# Shaping a helical minibinder against clitocypin

The target was the peptidase inhibitor clitocypin protein from Rhizoctonia solani AG-3, and the starting design was a 92-residue helical minibinder.

Target sequence: MSLPQAGFYNLRITSSNDPGISPVGGMYATGQTTGNVVRLAALGNVNPEDRQVWQVDYTGEDTIIIQAAGTNDPMTFMHCNQVEDGEPIILGRPTAFTANRIQNEAGLDVISLTLKRTGVVFYAGQNQDNIMVLTADPEVDIPAWLFVSTSPE

Starting design: SEEKKKKAKEKLEKVLELAEKGDKPVRALARRLYAHMEDVVEAASEELAEKLEKEFEEIMREAMKVSPKDPEAEEEMRKKLIKKIKEFLEAL

Structure prediction before any mutation:
């Protein structure tokens, strides 16, 4: 199976062992403004300034940049200031993540988003406060994202 | 460093090649260019860093305003992108 096409998505947090196939519920990547962390929130139950639609573009065969849709501010890409365990993902300059499809029985677009530093792979996931963060060497489940096609509005 | 300059130049030259080929929307070209801003700024002199960052942001804002359904505006913006990329290359 190929990686998802460039386009507009809601990004639902899931994992390699439980791809989140329930049609109801789920927690979605939610951005606000430049400099703020990307958080997880229920779809549609957000403040007017919050954005849950993300524009995904490729910068290589398997590298992507992810921007909050519906804004003219160019500093609204998912960004990491450092590649460290627990580092929050914020809105800012684009960080190019490596996208890897995770095989699953349902055939869903379950994609891990990774950065690499000194031979260590860091996965975009969430912390206990529902903030999108990098996670080094996950012990049980690899954090991943279900790419749900949507429109730019 | 000379290695950082080489890397940044290679990335800019790739975007330039894509822009000159003309088979991609200017918004996609600008996003790809913007993804290289950190590498370009890091490779340039510290004195130029703030100026280059402002120029990357400005060209990205201009490109984001162009409708992909307006071929005249697309071509005009593509020419601006090509010119700006060449200027970035000269700054390195």
């Amino acid at each position: 199976m190929s990686l998802p096409q460039a386009g507009f998505y809601n990004l639902r947090i899931t994992s390699s062992n439980d791809p989140g196939i329930s049609p109801v519920g789920g927690m979605y990547a939610t951005g606000q403004t430049t400099g703020n962390v990307v958080r997880l929130a229920a779809l549609g139950n957000v403040n007017p300034e919050d954005r849950q639609v993300w524009q995904v573009d490729y910068t290589g065969e398997d590298t992507i940049i992810i921007q909050a849709a519906g804004t003219n501010d160019p500093m609204t890409f998912m960004h990491c200031n450092q590649v460290e365990d627990g580092e929050p993902i914020i809105l800012g300059r684009p960080t190019a993540f490596t996208a890897n499809r995770i095989q699953n029985e349902a055939g869903l677009d379950v994609i891990s988003l990774t950065l690499k530093r000194t031979g260590v792979v860091f996965y975009a996931g969430q912390n206990q406060d529902n903030i999108m963060v990098l996670t080094a060497d996950p012990e049980v489940d690899i954090p991943a994202w279900l790419f749900v096609s949507t429109s730019p509005e | 460093s000379e290695e950082k300059k080489k890397k940044a130049k290679e990335k800019l030259e790739k975007v330039l090649e894509l822009a000159e080929k003309g088979d991609k929307p200017v918004r996609a070209l600008a996003r790809r260019l913007y993804a290289h801003m950190e590498d370009v700024v890091e490779a340039a002199s510290e004195e130029l860093a703030e100026k280059l960052e402002k120029e990357f942001e400005e060209i990205m804002r201009e490109a984001m305003k162009v409708s992909p359904k307006d071929p005249e505006a697309e071509e005009e913006m593509r020419k601006k992108l090509i010119k700006k990329i060449k200027e970035f290359l000269e700054a390195l």

All structures here were computed, and every effect on binding reflects a prediction model's judgment of the interface rather than a measurement.

The binder laid its second and third helices across a patch of target strands and loops. From helix 2, Arg31 formed a salt bridge with target Asp57, hydrogen-bonded to Gln55 and Gln67, and leaned on Phe77. Binder Tyr34 and Ala35 met a nonpolar surface made of the target's Ile65, Pro74, Phe77 and Pro94. From helix 3, Met60, Arg61 and Met64 gathered around target Pro74, while target Arg93 lay against the binder's Met37 and paired with its Glu53.

Mutations always refer to the binder, and each design was built on the current lead, the best one up to that point.

## 1. R27K and R32V

Both mutations fell in helix 2, where Arg27 had no lasting contact with the target and Arg32 only grazed its Tyr58 and Thr59. Under this pair, predicted binding was better, and the design became the current lead. Lys27 stayed clear of the target, and Val32 just brushed target Tyr58 and Ile65. Such light contacts offered no real explanation for the gain.

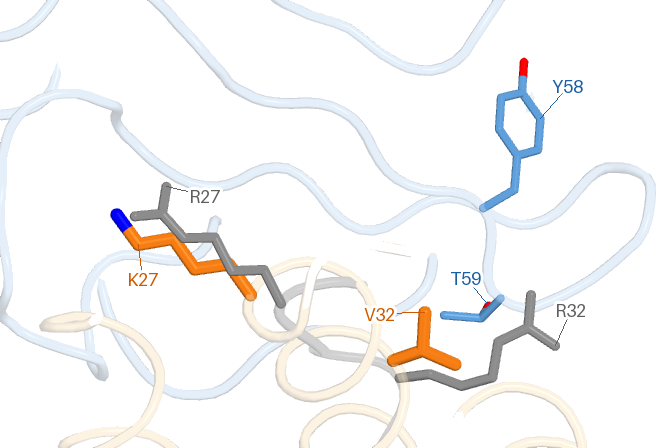
R32V and R27K near target Tyr58 and Thr59, with old side chains in gray, new ones in orange and target residues in blue. Only one of the repeated predictions is pictured each time, with dashes for its possible hydrogen bonds; the discussion ignores those that don't recur across predictions.

## 2. A35D and E53D

Ala35 in helix 2 rested on target Ile65 and Pro94, and Glu53 in helix 3 formed a salt bridge with target Arg93. Following these mutations, the binder was expected to bind far less tightly, so neither was kept. No reliable pose emerged. Burying a carboxylate against nonpolar side chains was probably costly, though the shorter Asp53 may also have struggled to reach the arginine.

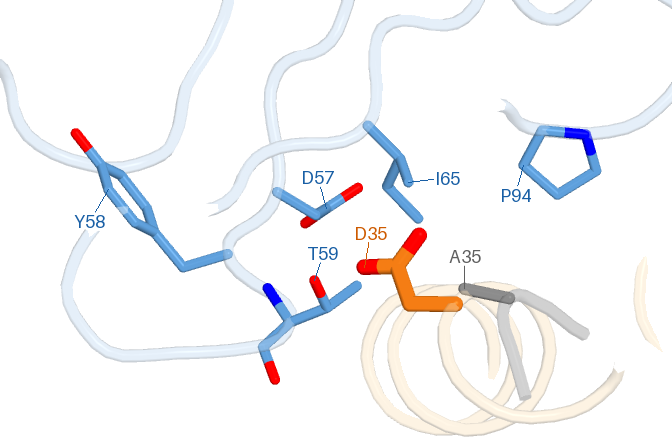
A35D overlaid on the earlier pose, beside target Thr59, Ile65 and Pro94.

## 3. V32H and Y34F

In helix 2, Val32 skimmed target Tyr58 and Ile65, while Tyr34 lay against Pro74, Phe77 and Pro94. The model suggested that these mutations enhanced recognition of the target, and both were carried forward. His32 settled against target Thr59, and Phe34 contacted Met75, Phe77 and Pro94. Losing the hydroxyl may have suited that greasy surface, or the histidine ring may have fitted the polar rim better. The two effects could not be separated.

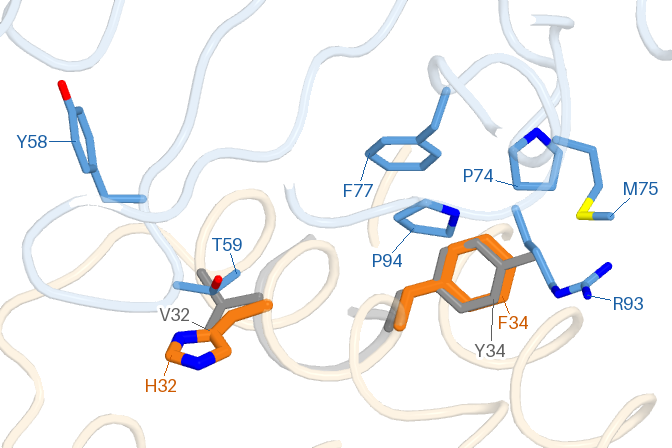
Y34F and V32H with target Thr59, Met75, Phe77 and Pro94.

## 4. R31T, E57W and M64N

Arg31 engaged target Gln55, Asp57 and Phe77. In helix 3, the binder's Glu57 grazed target Pro74 and Met75, and Met64 covered the loop from Asn72 to Pro74. Relative to the current lead, computed binding deteriorated sharply, and the design was dropped. It could not be placed with confidence. Threonine has neither the reach nor the charge to pair with target Asp57, making it a likely culprit, although the bulky tryptophan and the shorter, polar asparagine could have contributed.

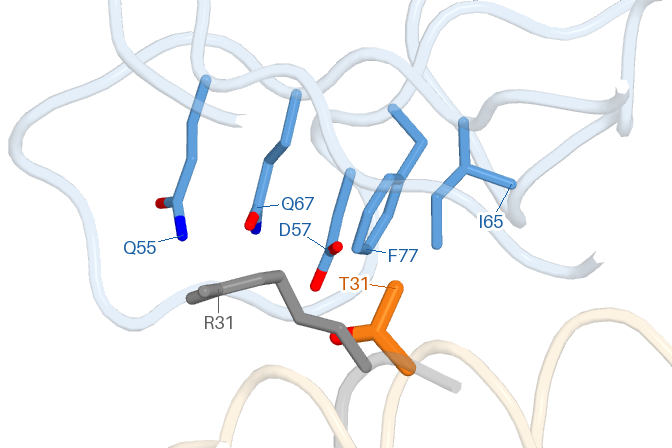
R31T with target Gln55, Asp57, Gln67 and Phe77.

## 5. F34N and A35G

These helix 2 neighbors covered the target's nonpolar patch, Phe34 on Met75, Phe77 and Pro94, and Ala35 on Ile65. Under the two mutations, modelled binding was much worse, and the current lead stood. The binding mode became uncertain. Both changes removed hydrophobic surface from the middle of the interface, and glycine may also have loosened the helix.

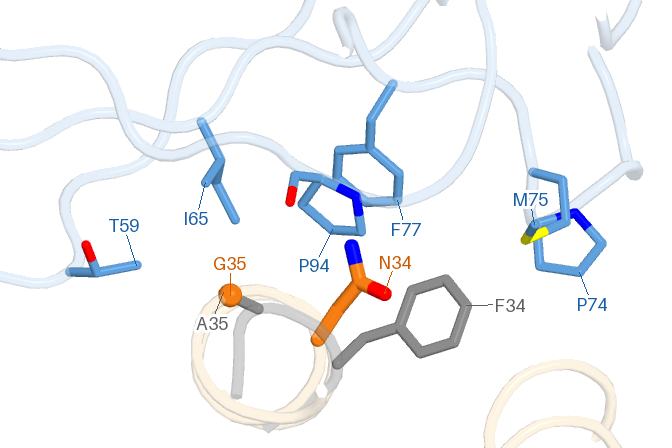
F34N and A35G superimposed on the earlier pose, near target Ile65, Met75, Phe77 and Pro94.

## 6. R31V and M60S

Arg31 made its salt bridge to target Asp57, and Met60 in helix 3 sat against target Pro74 and Phe77. Following these substitutions, the binder was predicted to hold the target much less tightly, and both were discarded. There was no dependable pose to inspect. Valine cannot form an ion pair, and serine offers little to two nonpolar rings, so either loss could have been responsible.

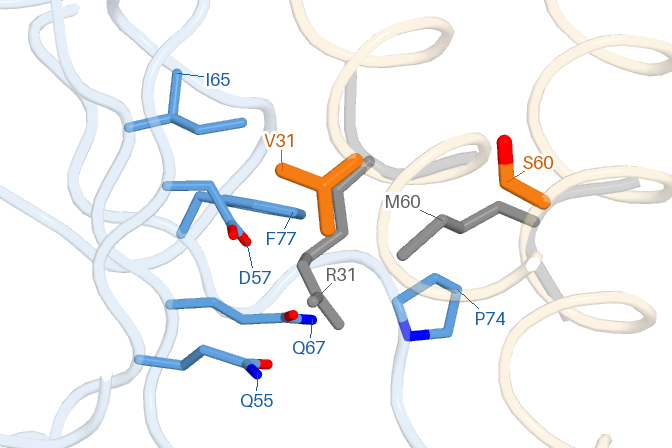
R31V and M60S laid onto the earlier pose, with target Gln55, Asp57, Pro74 and Phe77.

## 7. R31L, R61I and M64N

Here Arg31, the partner of target Asp57, changed along with Arg61 and Met64, which both touched the target's Pro74 loop. The model suggested that the combination severely hindered recognition, and it was not retained. No convincing complex was found. Leucine could mimic the arginine's aliphatic stem but not its charged tip, a plausible cause that was confounded by the changes in helix 3.

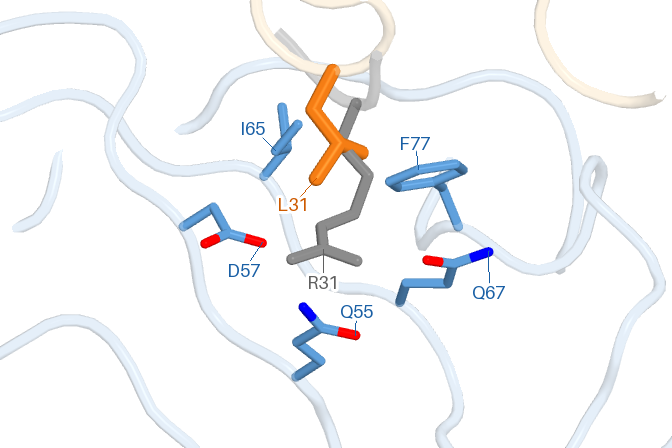
R31L among target Gln55, Asp57, Ile65, Gln67 and Phe77.

## 8. E38R and M60A

Glu38 in helix 2 formed a salt bridge with target Arg93, and Met60 spanned target Pro74 and Phe77. Compared with the current lead, predicted binding deteriorated, so the lead was unchanged. Arg38 found no steady partner, as might be expected opposite another arginine, and Ala60 reached only Pro74.

Nearby contacts rearranged: binder Met64 left target Asp73 and picked up Phe77, Arg61 paired with Asp73, and Glu57 settled on Met75. These adjustments apparently did not repay what was lost.

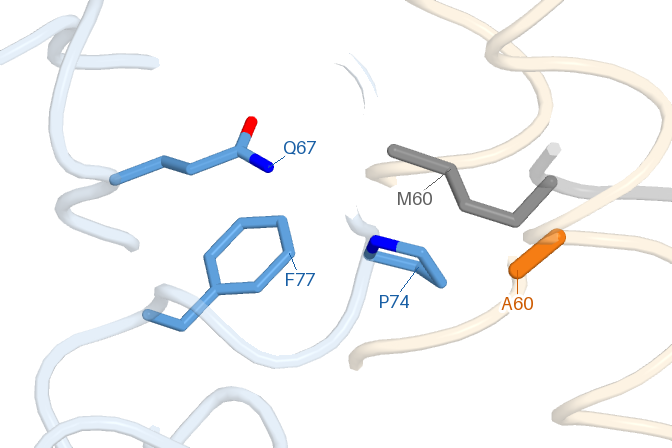
M60A beside target Gln67, Pro74 and Phe77.

## 9. E57K

This single mutation reversed the charge of a helix 3 residue that had only brushed target Pro74 and Met75. Under E57K, computed binding was better, and the design took over as the current lead. Lys57 lay against target Met75, and here the gain could be assigned to one residue. Lysine's longer aliphatic stem probably made a better partner for methionine. Removing an acid from a binder facing an acidic target may have helped too, although no new salt bridge appeared.

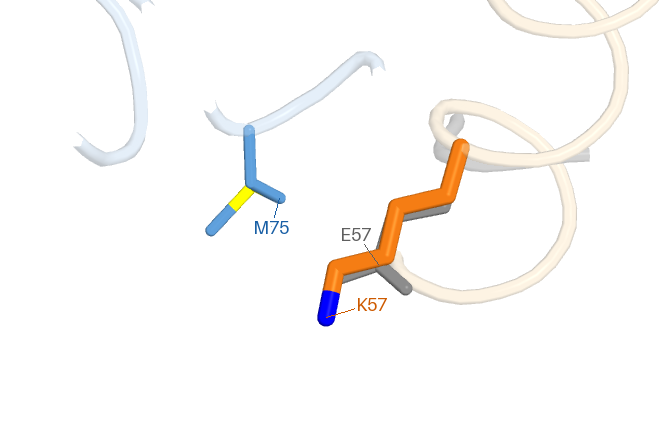
E57K next to target Met75.

## 10. R31L and R61Y

Arg31 still paired with target Asp57 and lay against Gln55 and Phe77, whereas Arg61 now made only glancing contact with Pro74. Following these mutations, the binder was expected to bind far more weakly, and the design was set aside. Its position on the target was unresolved. Since Arg61 had been contributing little contact, suspicion fell mainly on the loss of Arg31, though a poorly fitting tyrosine could not be excluded.

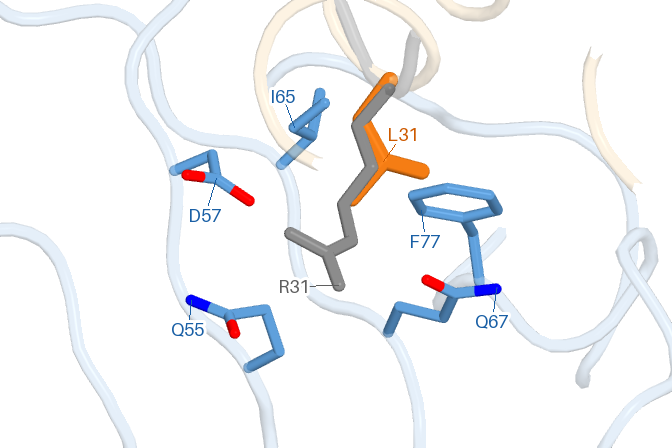
R31L placed on the earlier pose, facing target Gln55, Asp57 and Phe77.

## 11. K14F, A28D and D39E

Lys14 in helix 1 and Asp39 in helix 2 had no persistent target contacts, and Ala28, also in helix 2, just touched target Asp57. The model suggested that these mutations greatly hindered recognition, and none was kept. No trustworthy pose was obtained. Asp28 would have put a negative charge beside target Asp57, perhaps repelling it and disturbing its pairing with binder Arg31, but that mutation was not tested alone.

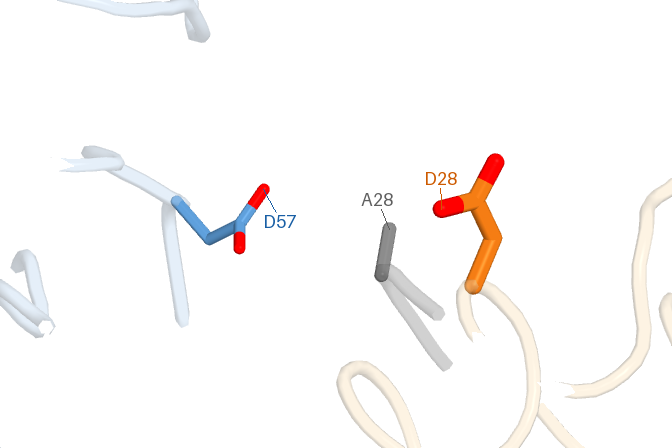
A28D beside target Asp57.

## 12. H32K and K57I

His32 rested on target Thr59, and Lys57 on target Met75. Relative to the current lead, modelled binding declined, so both original residues stayed. Lys32 hydrogen-bonded to the backbone of target Tyr58 instead of packing on Thr59, Ile57 still touched Met75, and binder Ala35 lost contact with target Pro94. The new hydrogen bond may have been a poor trade for that packing, or position 57 may have needed more than a hydrophobic side chain.

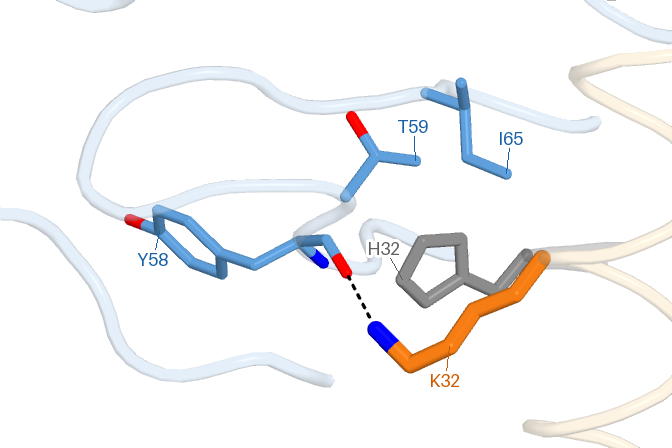
H32K with target Tyr58, Thr59 and Ile65.

## 13. K24M and R31T

Lys24, in the loop before helix 2, grazed target Tyr58, while Arg31 held its place against Gln55, Asp57 and Phe77. Under these mutations, predicted binding was far worse, and the design was rejected. The binder shifted, leaving Thr31 on target Pro94 and Met24 without a stable contact.

Binder Lys27 took over the salt bridge to target Asp57, and Ala28 met Thr59. Meanwhile His32, Phe34 and Ala35 lost their respective contacts with target Thr59, Phe77 and Ile65. This suggested that Arg31 helped set the register of helix 2, and that a positive charge supplied one turn away was no substitute.

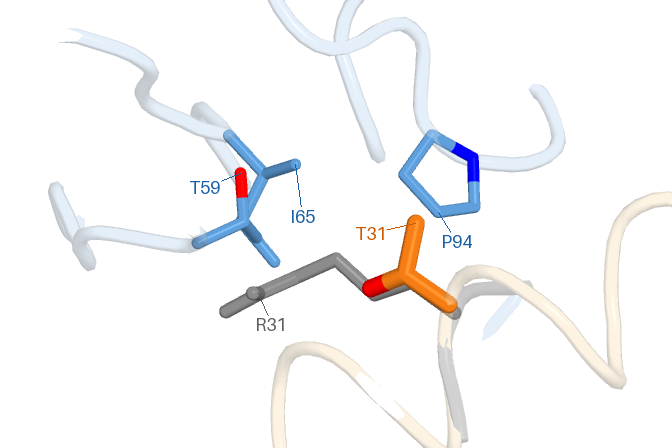
R31T with the old binder laid onto the new pose, near target Thr59, Ile65 and Pro94.

## 14. A35L and M60L

Ala35 sat on target Ile65 and Pro94, and Met60 on target Pro74 and Phe77. Following the two leucine substitutions, the binder was predicted to bind more tightly, and it became the current lead. Leu35 kept the alanine's partners and extended to target Thr59 and Ala96, while Leu60 preserved the methionine's contacts. Binder Lys24 gained a hydrogen bond to the target's Tyr58 backbone, and Met64 released Asp73 and Pro74. Leu35 plausibly filled space that alanine had left empty, though Leu60 may have shared in the gain.

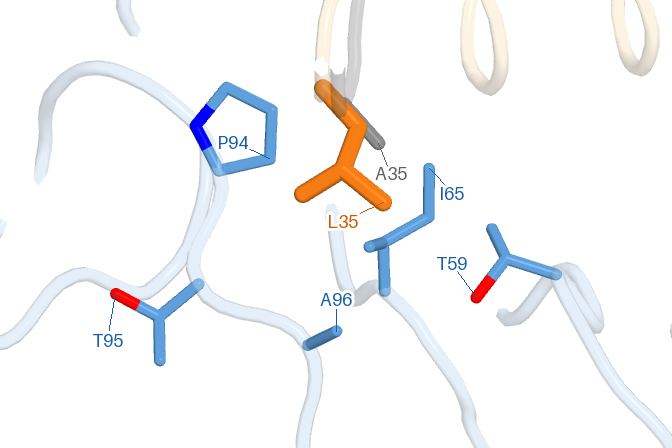
A35L among target Thr59, Ile65, Pro94 and Ala96.

## 15. E38Y and L60K

Glu38 lay against target Arg93 and formed a salt bridge with it, and Leu60 covered target Pro74 and Phe77. The model suggested that these mutations strongly impaired recognition, and the current lead was retained. The variant had no well-defined pose. Tyrosine gave up the complementary charge, while lysine brought a charge to a nonpolar contact, and either could have done the damage.

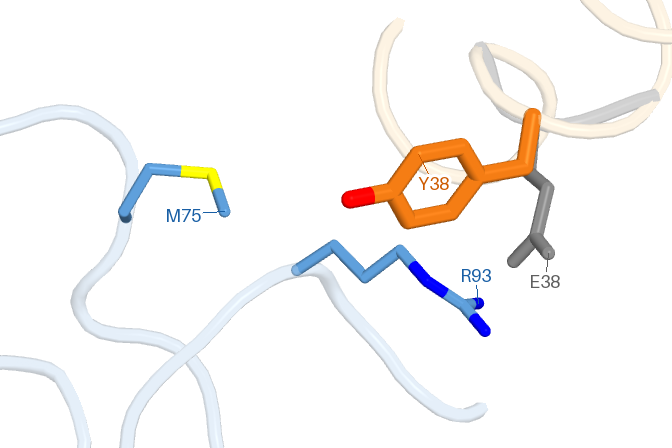
E38Y overlaid on the earlier pose, near target Met75 and Arg93.

## 16. K4L, K14E and H36Y

Lys4 and Lys14 in helix 1 and His36 in helix 2 all lacked steady contact with the target. Against the current lead, computed binding improved, and all three mutations were kept. Glu14 just reached target Thr59, while Leu4 and Tyr36 stayed off the interface. The contacts did not account for the improvement, which might have come from the binder's own fold.

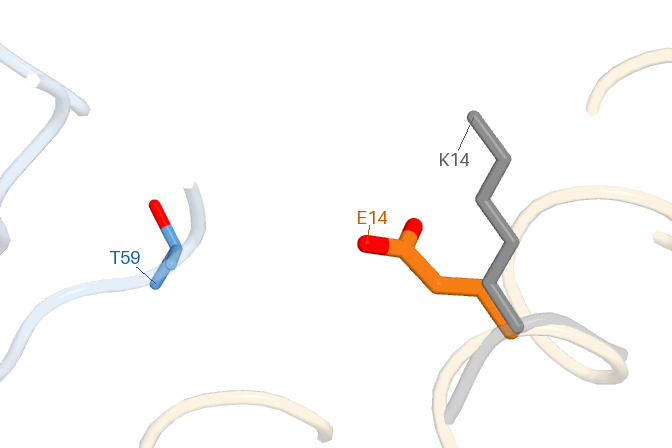
K14E near target Thr59.

## The final design and what this target wants

Design 16 was the best overall, with a confidently modelled interface and predicted binding far better than at the start. It carried K4L, K14E, R27K, R32H (by way of valine), Y34F, A35L, H36Y, E57K and M60L.

Final design: SEELKKKAKEKLEEVLELAEKGDKPVKALARHLFLYMEDVVEAASEELAEKLEKEFKEILREAMKVSPKDPEAEEEMRKKLIKKIKEFLEAL

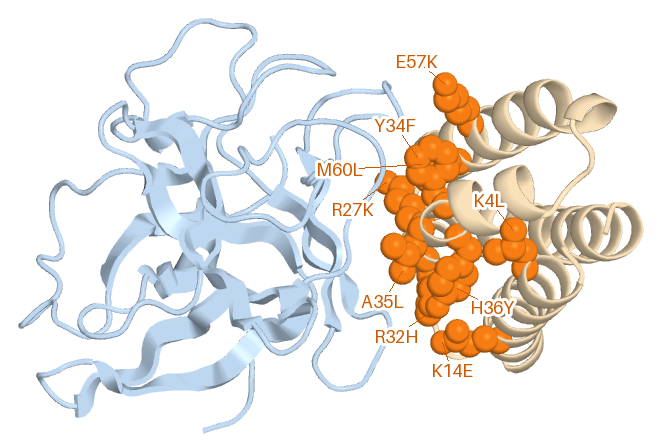
The final complex, with the target in pale blue, the binder in pale orange and side chains that differ from the start as orange spheres.

The predictions favored a hydrophobic center held in register by a salt bridge. Binder Arg31 supplied that bridge to target Asp57 while lying against Gln55, Gln67 and Phe77. Every design that replaced it was predicted to bind far worse, although each carried other mutations too.

In the center, the favored binder residues were phenylalanine at 34, over target Pro74, Met75, Phe77 and Pro94; leucine at 35, against Thr59, Ile65, Pro94 and Ala96; and leucine or methionine at 60, on Pro74 and Phe77. At the rim, the predictions favored lysine at 57 along target Met75 and, less certainly, histidine at 32 on Thr59 and glutamate at 38 beside Arg93. Binder Lys24 added a hydrogen bond to the target's Tyr58 backbone, and Arg61 and Met64 touched its Asn72–Pro74 loop.

The predictions argued against shrinking the side chains at binder positions 34, 35 and 60 or making them polar or charged. They also counseled against like charges facing each other, such as an acid at 28 beside target Asp57 or an arginine at 38 opposite target Arg93, though these warnings all rested on combined mutations.